Mutating an antibody Fv against a tegument protein

Target, a tegument protein: MTEIEKLDAMLTELHVNHDLHRRFPEMDKDFSDKDWGWQVTVNDKNFGGNWDAICGYGSYGFKQGLLEVMGNIRDDNGVEGWLTAEQVVEIARKAGQQT

Starting Fv, with each chain numbered sequentially: VH: EVQLQQSGTVLARPGTSVKMSCKASGYTFTSYDMHWVKQRPGQGLEWIGSIIPSNGMSNYKQKFKGKAKLTAVTSASTAYMEVNSLTNEDSAVYYCTRESYYFPLAYWGQGTLVTVSA VL: DIQMTQTTSSLSASLGDRVTIGCRASQDTDGLVNWYQQKPDGAVRLLIYYASKLHSGVPSRFSGSGSGTHFSLTISNLEQEDIGTYFCHQSNQRYTTFGSGTKLEIK

Co-folded model of the target and the binder:
């Protein structure tokens, strides 16, 4: 089970509003020599707000099967990579507790 | 044909804000990230940040956090950048540019000149 | 964050010359390096993406090469319209960065 699949399953179990999809479906079609990978998008005010996690060619940690996150899950709204699904959920849980 | 049409020249006073626009045409606006780039007179290109138009998530170079705000209105196919608390250091040409396959910045607007003077 | 270094800030060449502009990344880019031309009037265009792929509508006298951390742009048979500043750019990370640019003049 890949880290992005684990994240999807964990968010589903936690009843977090999210979606899992191919990151770049047109590139899969026209530039299929690379794995452009998957994206999980989250929009849930009780779980870190508006953020994403990705794993695909060019993302932080892709070679190790690890996740990169961006958005409200970060205090600085920046990017962090090399994360496991469990690390991503922990970061998002802490972000949701800031109120 | 992909086109990015930017709003016109701005003359602004220090301490004010400016909001500039980038109207996109010739492609599905929500399918590609929009980036913004700053260039001061005689200087190179400096990446400011990007926005994902479909969901409004943005990512900024650290020095522009809290200085620049990126937004998008998908019904108008228009991206916006607001720069606040203007100083002389904000006098520059600002470009919008669209990401493409393999993540180059493949299409560029004509630039918006912002001049900040007392 | 990946820093992009162009050590040559300016360069003079003659019409018809072959010119090579170098760029070095502070770490491996997975080949996600791009080259841009900025004309004297400020217009910017993509020339090369993914280290060596020619962008649509760009003349074939432009070529790119490199891998890992070392990249170059080559202009063969230099023409007057090639005056401008050339920037390398990495897009491996969502925090993308430009090199400082190399200004090309025709002598």
């Amino acid at each position: 089970m890949t880290e992005i699949e684990k994240l999807d399953a964990m968010l589903t179990e936690l009843h977090v509003n999210h979606d899992l999809h191919r990151r770049f479906p047109e590139m899969d079609k026209d530039f299929s020599d690379k794995d452009w990978g998957w994206q999980v998008t989250v929009n849930d005010k009780n779980f870190g707000g508006n953020w994403d996690a990705i794993c695909g060619y060019g993302s932080y940690g892709f070679k190790q099967g690890l996740l990169e996150v961006m958005g409200n899950i970060r205090d600085d709204n920046g990017v962090e990579g090399w994360l496991t699904a469990e690390q991503v959920v922990e970061i998002a849980r802490k972000a949701g507790q800031q109120t | 044909e992909v086109q990015l049409q930017q709003s016109g020249t701005v003359l602004a006073r220090p301490g004010t804000s400016v909001k500039m626009s980038c109207k996109a045409s010739g492609y599905t606006f929500t399918s590609y990230d929009m980036h913004w780039v700053k260039q001061r007179p005689g200087q190179g290109l400096e990446w400011i940040g990007s926005i994902i138009p479909s969901n409004g998530m943005s990512n900024y170079k650290q020095k522009f956090k809290g200085k620049a705000k990126l937004t998008a209105v998908t019904s108008a196919s228009t991206a916006y950048m607001e720069v606040n608390s203007l100083t002389n250091e904000d006098s520059a040409v600002y470009y919008c540019t669209r990401e493409s396959y393999y993540f180059p910045l493949a299409y560029w607007g004509q630039g918006t000149l912002v001049t900040v003077s007392a | 964050d990946i820093q992009m270094t162009q050590t040559t800030s300016s360069l003079s060449a003659s019409l018809g010359d072959r010119v090579t502009i170098g760029c070095r990344a502070s770490q491996d880019t997975d080949g996600l390096v791009n080259w841009y031309q900025q004309k004297p009037d400020g217009a910017v265009r993509l020339l090369i993406y993914y280290a060596s792929k020619l962008h649509s509508g760009v003349p074939s006298r432009f070529s790119g090469s490199g891998s890992g951390t070392h990249f170059s742009l080559t202009i063969s048979n230099l023409e007057q319209e090639d005056i401008g500043t050339y920037f390398c750019h990495q897009s491996n990370q969502r925090y993308t960065t430009f090199g400082s640019g190399t200004k090309l003049e025709i002598k």

All structures and outcomes here are computed predictions, and none comes from a measurement.

The first design pairs heavy-chain S58M in CDR-H2 with light-chain R94N in CDR-L3. Ser58 only grazes target Asn77, while Arg94 forms salt bridges with target Asp52 and Glu68 and lies against Ile54 and Met70, near the like-charged Arg23. The interface score is likely worse than that of the starting Fv, which remains the parent sequence. No reliable pose emerges. Losing the salt bridges is a plausible cause, but the two mutations cannot be separated.

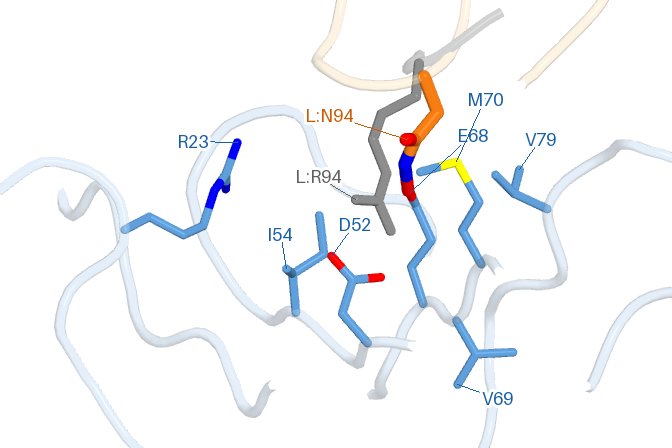
Light-chain R94N, with the old side chain gray, the new one orange, and target residues including Asp52 and Glu68 blue. Each close-up shows one of several predicted models, with close polar atoms joined by dashes; the text counts only contacts that most of the models share.

Heavy-chain N59V replaces a CDR-H2 asparagine resting on target Met70. The mutation is predicted to impair binding. The Fv cannot be placed with confidence, so there are no contacts to explain why.

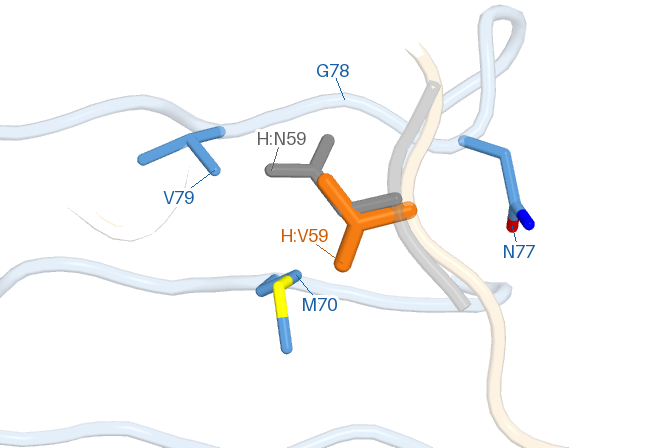
Heavy-chain N59V beside target Met70, Asn77 and Val79.

Light-chain R94K puts a different positive side chain opposite target Asp52 and Glu68. Carrying it, the Fv is predicted to bind more weakly than the parent sequence. Its pose is uncertain. Charge alone seems insufficient, perhaps because lysine lacks the broad guanidinium group that lets arginine engage both carboxylates.

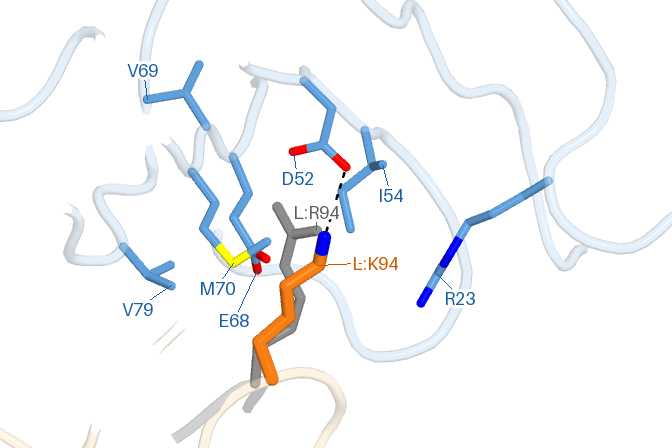
Light-chain R94K with target Arg23, Asp52 and Glu68.

Light-chain R94I substitutes a hydrophobic residue for the same arginine, which also touches target Ile54 and Met70. The interface score is likely worse than the parent's. Again the pose is unresolved, suggesting that nonpolar packing cannot replace the salt bridges.

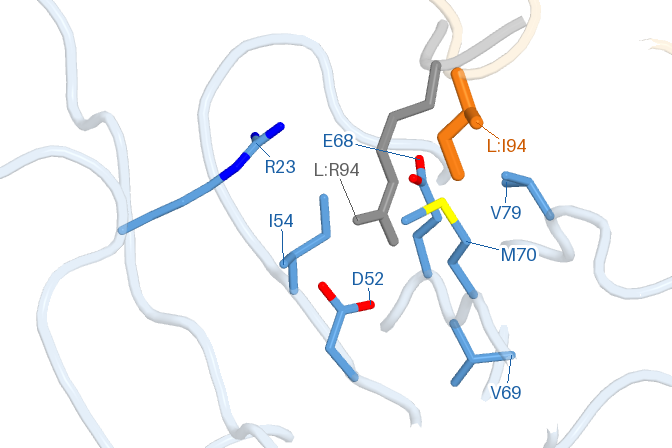
Light-chain R94I laid onto the parent's pose, near target Ile54 and Met70.

Light-chain Q93G and Y95R change the CDR-L3 residues flanking Arg94. Gln93 packs against and hydrogen-bonds to target Tyr60, and Tyr95 rests on target Val79. Together the mutations greatly improve predicted binding, and both enter the parent sequence. Gly93 makes no stable contact, but Arg95 lies against target Tyr60 and hydrogen-bonds to the Val79 backbone. Light-chain Asn92 gains packing and a hydrogen bond with the backbone of target Gly58. Glycine may let the loop settle closer, though this design cannot apportion the credit.

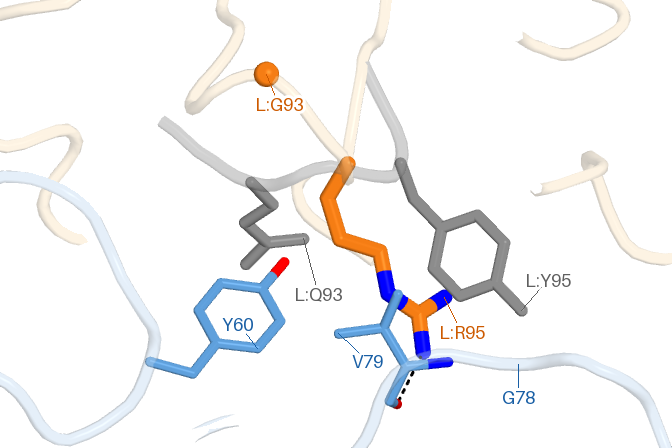
Light-chain Q93G and Y95R with target Tyr60, Gly78 and Val79.

Light-chain R95W replaces the new arginine between target Tyr60 and Val79. With it, the modelled Fv is probably a weaker binder than the parent sequence. Tryptophan touches both residues but loses the hydrogen bond to Val79, and heavy-chain Asn55 loses its bond to target Asn50. A flexible hydrogen-bond donor may suit this site better than a bulky ring.

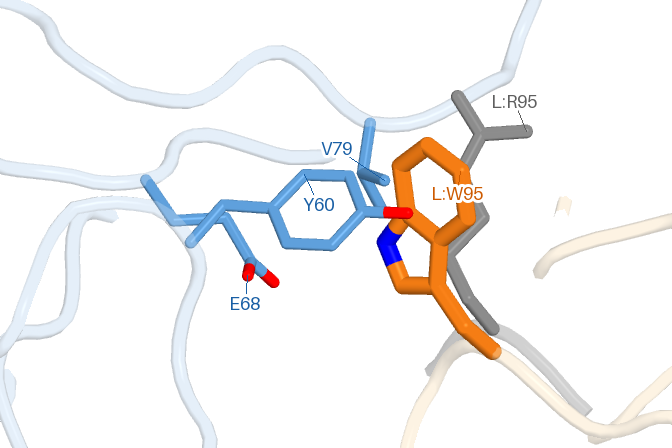
Light-chain R95W beside target Tyr60 and Val79.

Light-chain N92W and R95S alter both the asparagine on target Gly58 and the arginine on target Tyr60 and Val79. The interface score is likely below the parent's. Trp92 spreads over target Tyr57, Gly58 and Tyr60, but Ser95 scarcely reaches Val79, and light-chain Asp30 loses its salt bridge to target Lys63. These losses may outweigh the added packing, though neither mutation is tested alone.

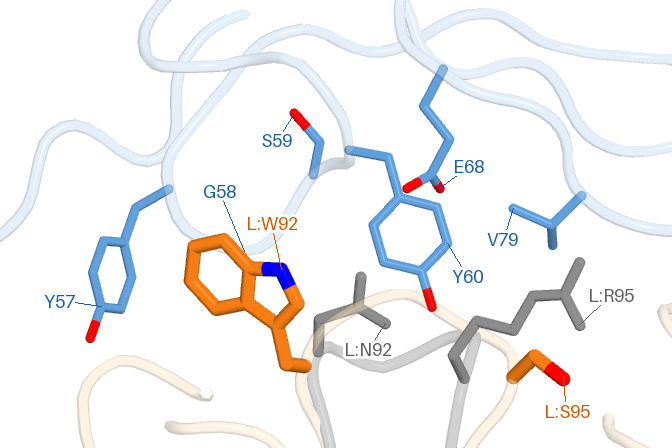
Light-chain N92W and R95S with target Tyr57, Gly58, Tyr60 and Val79.

Heavy-chain Y102F removes the hydroxyl from a CDR-H3 tyrosine that sits against target Phe31 and Trp36 and hydrogen-bonds to Asp33. It has essentially no effect on predicted binding, and the parent keeps tyrosine. The ring contacts survive without the hydrogen bond, so the ring probably supplies most of this residue's contribution.

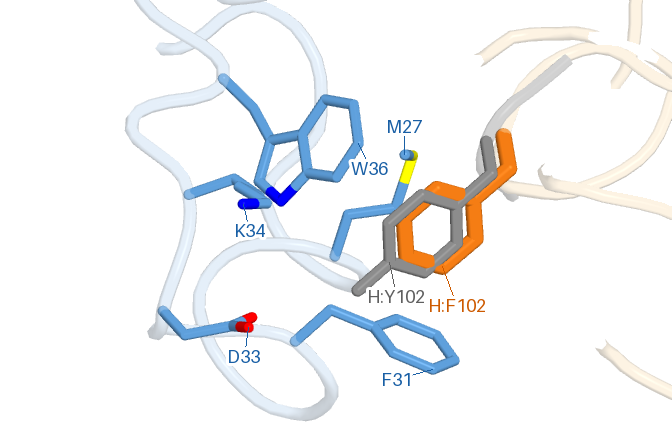
Heavy-chain Y102F with target Phe31, Asp33 and Trp36.

Heavy-chain N55T and F103R come together. Asn55 in CDR-H2 hydrogen-bonds through its backbone to target Asn50, and Phe103 in CDR-H3 nestles against target Phe24 and Trp36. This Fv is expected to be a far weaker binder than the parent sequence. Thr55 keeps the backbone bond and adds contact with target Thr41, whereas Arg103 loses Phe24 and approaches target Arg23. Lost aromatic packing and charge repulsion are plausible causes, although a cost from N55T cannot be excluded.

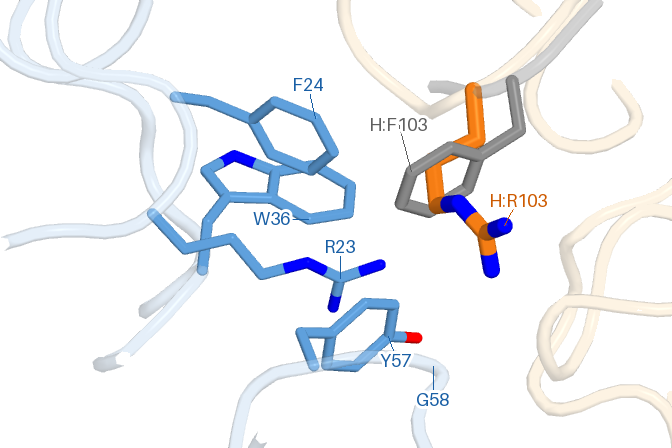
Heavy-chain F103R with target Arg23, Phe24 and Trp36.

Light-chain N92F exchanges the asparagine bonded to the backbone of target Gly58 for an aromatic ring. The interface score is likely better than the parent's, and the mutation is carried forward. Phe92 covers target Gly58, Ser59, Tyr60 and Trp82, while light-chain Gly93 now bonds to Gly58, backbone to backbone. Broader packing with Gly58 still hydrogen-bonded may explain the gain, despite some contacts lost elsewhere.

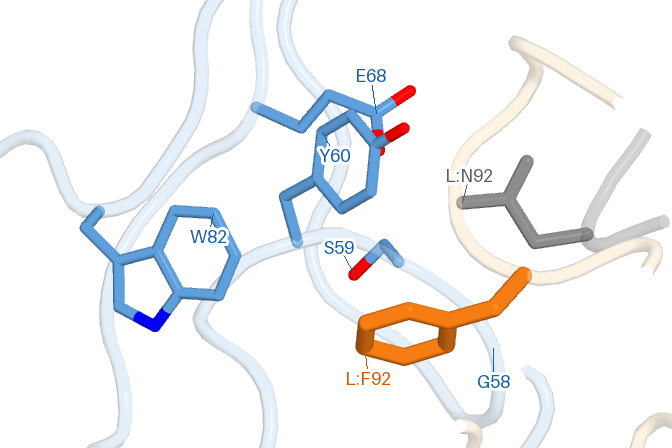
Light-chain N92F with target Gly58, Ser59, Tyr60 and Trp82.

Light-chain R94A cuts the side chain bridging target Asp52 and Glu68 back to a methyl group. This severely impairs predicted binding. No dependable pose remains, presumably because alanine supplies neither the salt bridges nor the reach to target Ile54 and Met70.

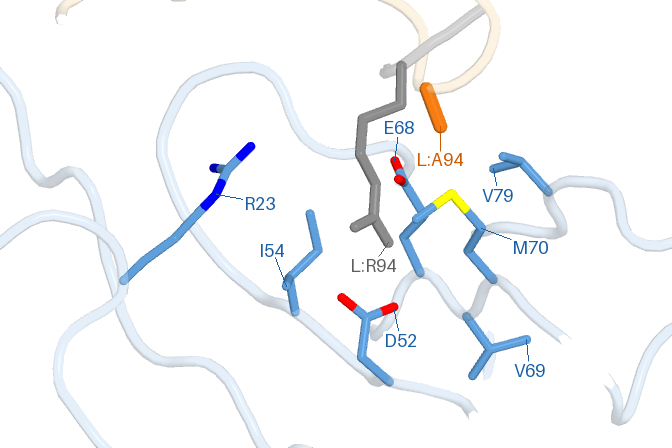
Light-chain R94A with target Asp52, Ile54, Glu68 and Met70.

Heavy-chain Y102E replaces the tyrosine that now touches target Phe31, Lys34 and Trp36 and bonds to Asp33. Carrying glutamate, the Fv is predicted to bind more weakly than the parent sequence. Glu102 reaches target Met27 but gives up the ring contacts and brings negative charge near Asp33. Since phenylalanine was tolerated, lost packing and repulsion are likelier causes than the missing hydrogen bond.

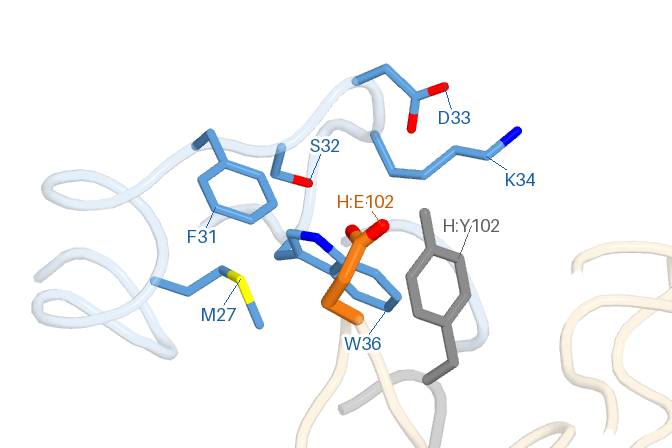
Heavy-chain Y102E with target Met27, Phe31, Asp33 and Trp36.

Heavy-chain F103L puts a smaller aliphatic side chain where the ring meets target Phe24, Met27 and Trp36. The interface score is likely far worse than the parent's. Leu103 finds no lasting contact, the pose shifts, and neighbouring heavy-chain Tyr102 loses target Phe31 and Asp33. The ring's size and flat shape appear to anchor CDR-H3 in a way that hydrophobicity alone does not.

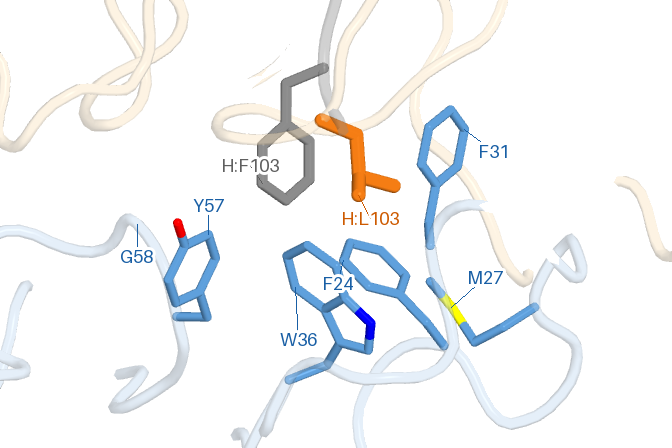
Heavy-chain F103L with target Phe24, Met27 and Trp36.

Heavy-chain Y101W enlarges the CDR-H3 ring lying on target Met27 and Phe31. Predicted binding is about unchanged, so tyrosine stays. Tryptophan touches the same residues, suggesting that its extra surface finds little more to grip.

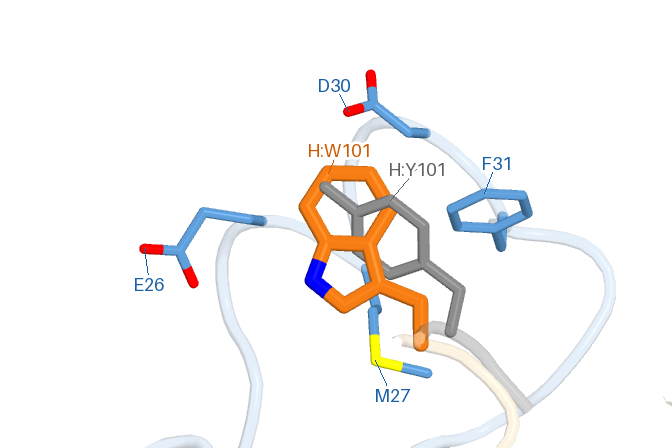
Heavy-chain Y101W beside target Met27 and Phe31.

Heavy-chain M57I changes a CDR-H2 methionine packed against target Asn50, Trp51, Asp52 and Met70. With isoleucine, the modelled Fv is probably a stronger binder, and it becomes the parent sequence. Ile57 keeps the same partners, while heavy-chain Asn55 regains its backbone bond to target Asn50 and heavy-chain Asn59 reaches target Val79. The less flexible, branched side chain may steady the loop.

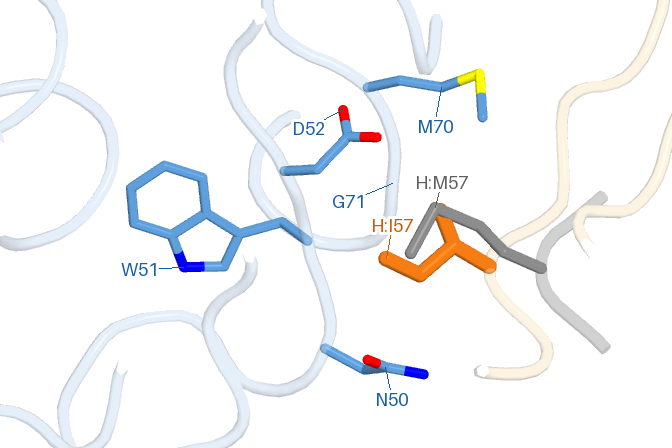
Heavy-chain M57I with target Asn50, Trp51, Asp52 and Met70.

Light-chain G93S adds a small side chain to the glycine whose backbone bonds to target Gly58. The interface score is likely far below the parent's. Ser93 packs against and hydrogen-bonds to target Tyr60, as the original glutamine did, but the Gly58 bond disappears and light-chain Arg94 loses its packing on target Glu68. The loop may need a conformation or a close approach that glycine allows, which a new side-chain contact cannot make up for.

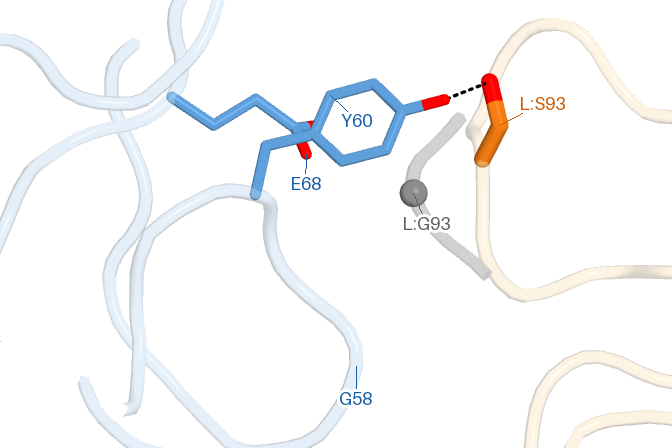
Light-chain G93S with target Gly58, Tyr60 and Glu68.

The best design overall carries heavy-chain M57I and light-chain N92F, Q93G and Y95R. Its interface is modelled with confidence and is predicted to be far better than that of the starting Fv.

Its sequence: VH: EVQLQQSGTVLARPGTSVKMSCKASGYTFTSYDMHWVKQRPGQGLEWIGSIIPSNGISNYKQKFKGKAKLTAVTSASTAYMEVNSLTNEDSAVYYCTRESYYFPLAYWGQGTLVTVSA VL: DIQMTQTTSSLSASLGDRVTIGCRASQDTDGLVNWYQQKPDGAVRLLIYYASKLHSGVPSRFSGSGSGTHFSLTISNLEQEDIGTYFCHQSFGRRTTFGSGTKLEIK

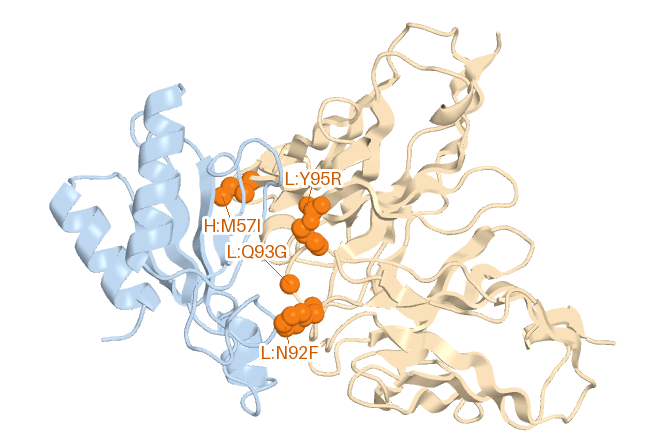
The final complex, with the target pale blue, the Fv pale orange, and side chains that differ from the start as orange spheres.

The predictions favor a binder anchored by both CDR3 loops. In the light chain they call for Arg94 facing target Asp52 and Glu68, glycine at 93, phenylalanine at 92 over target Gly58 to Tyr60, and arginine rather than tryptophan at 95 beside target Val79. In the heavy chain they favor aromatic rings on the target patch of Phe24, Met27, Phe31 and Trp36: phenylalanine at 103, tyrosine or phenylalanine at 102, and tyrosine or tryptophan at 101. Heavy-chain Ile57 and Asn59 are the preferred residues around target Met70.

The predictions argue against replacing light-chain Arg94, even with lysine, or giving light-chain position 93 even a small side chain. They also disfavor trading the heavy-chain Phe103 ring for leucine, or swapping CDR-H3 rings for residues that bring like charge near target Arg23 or Asp33.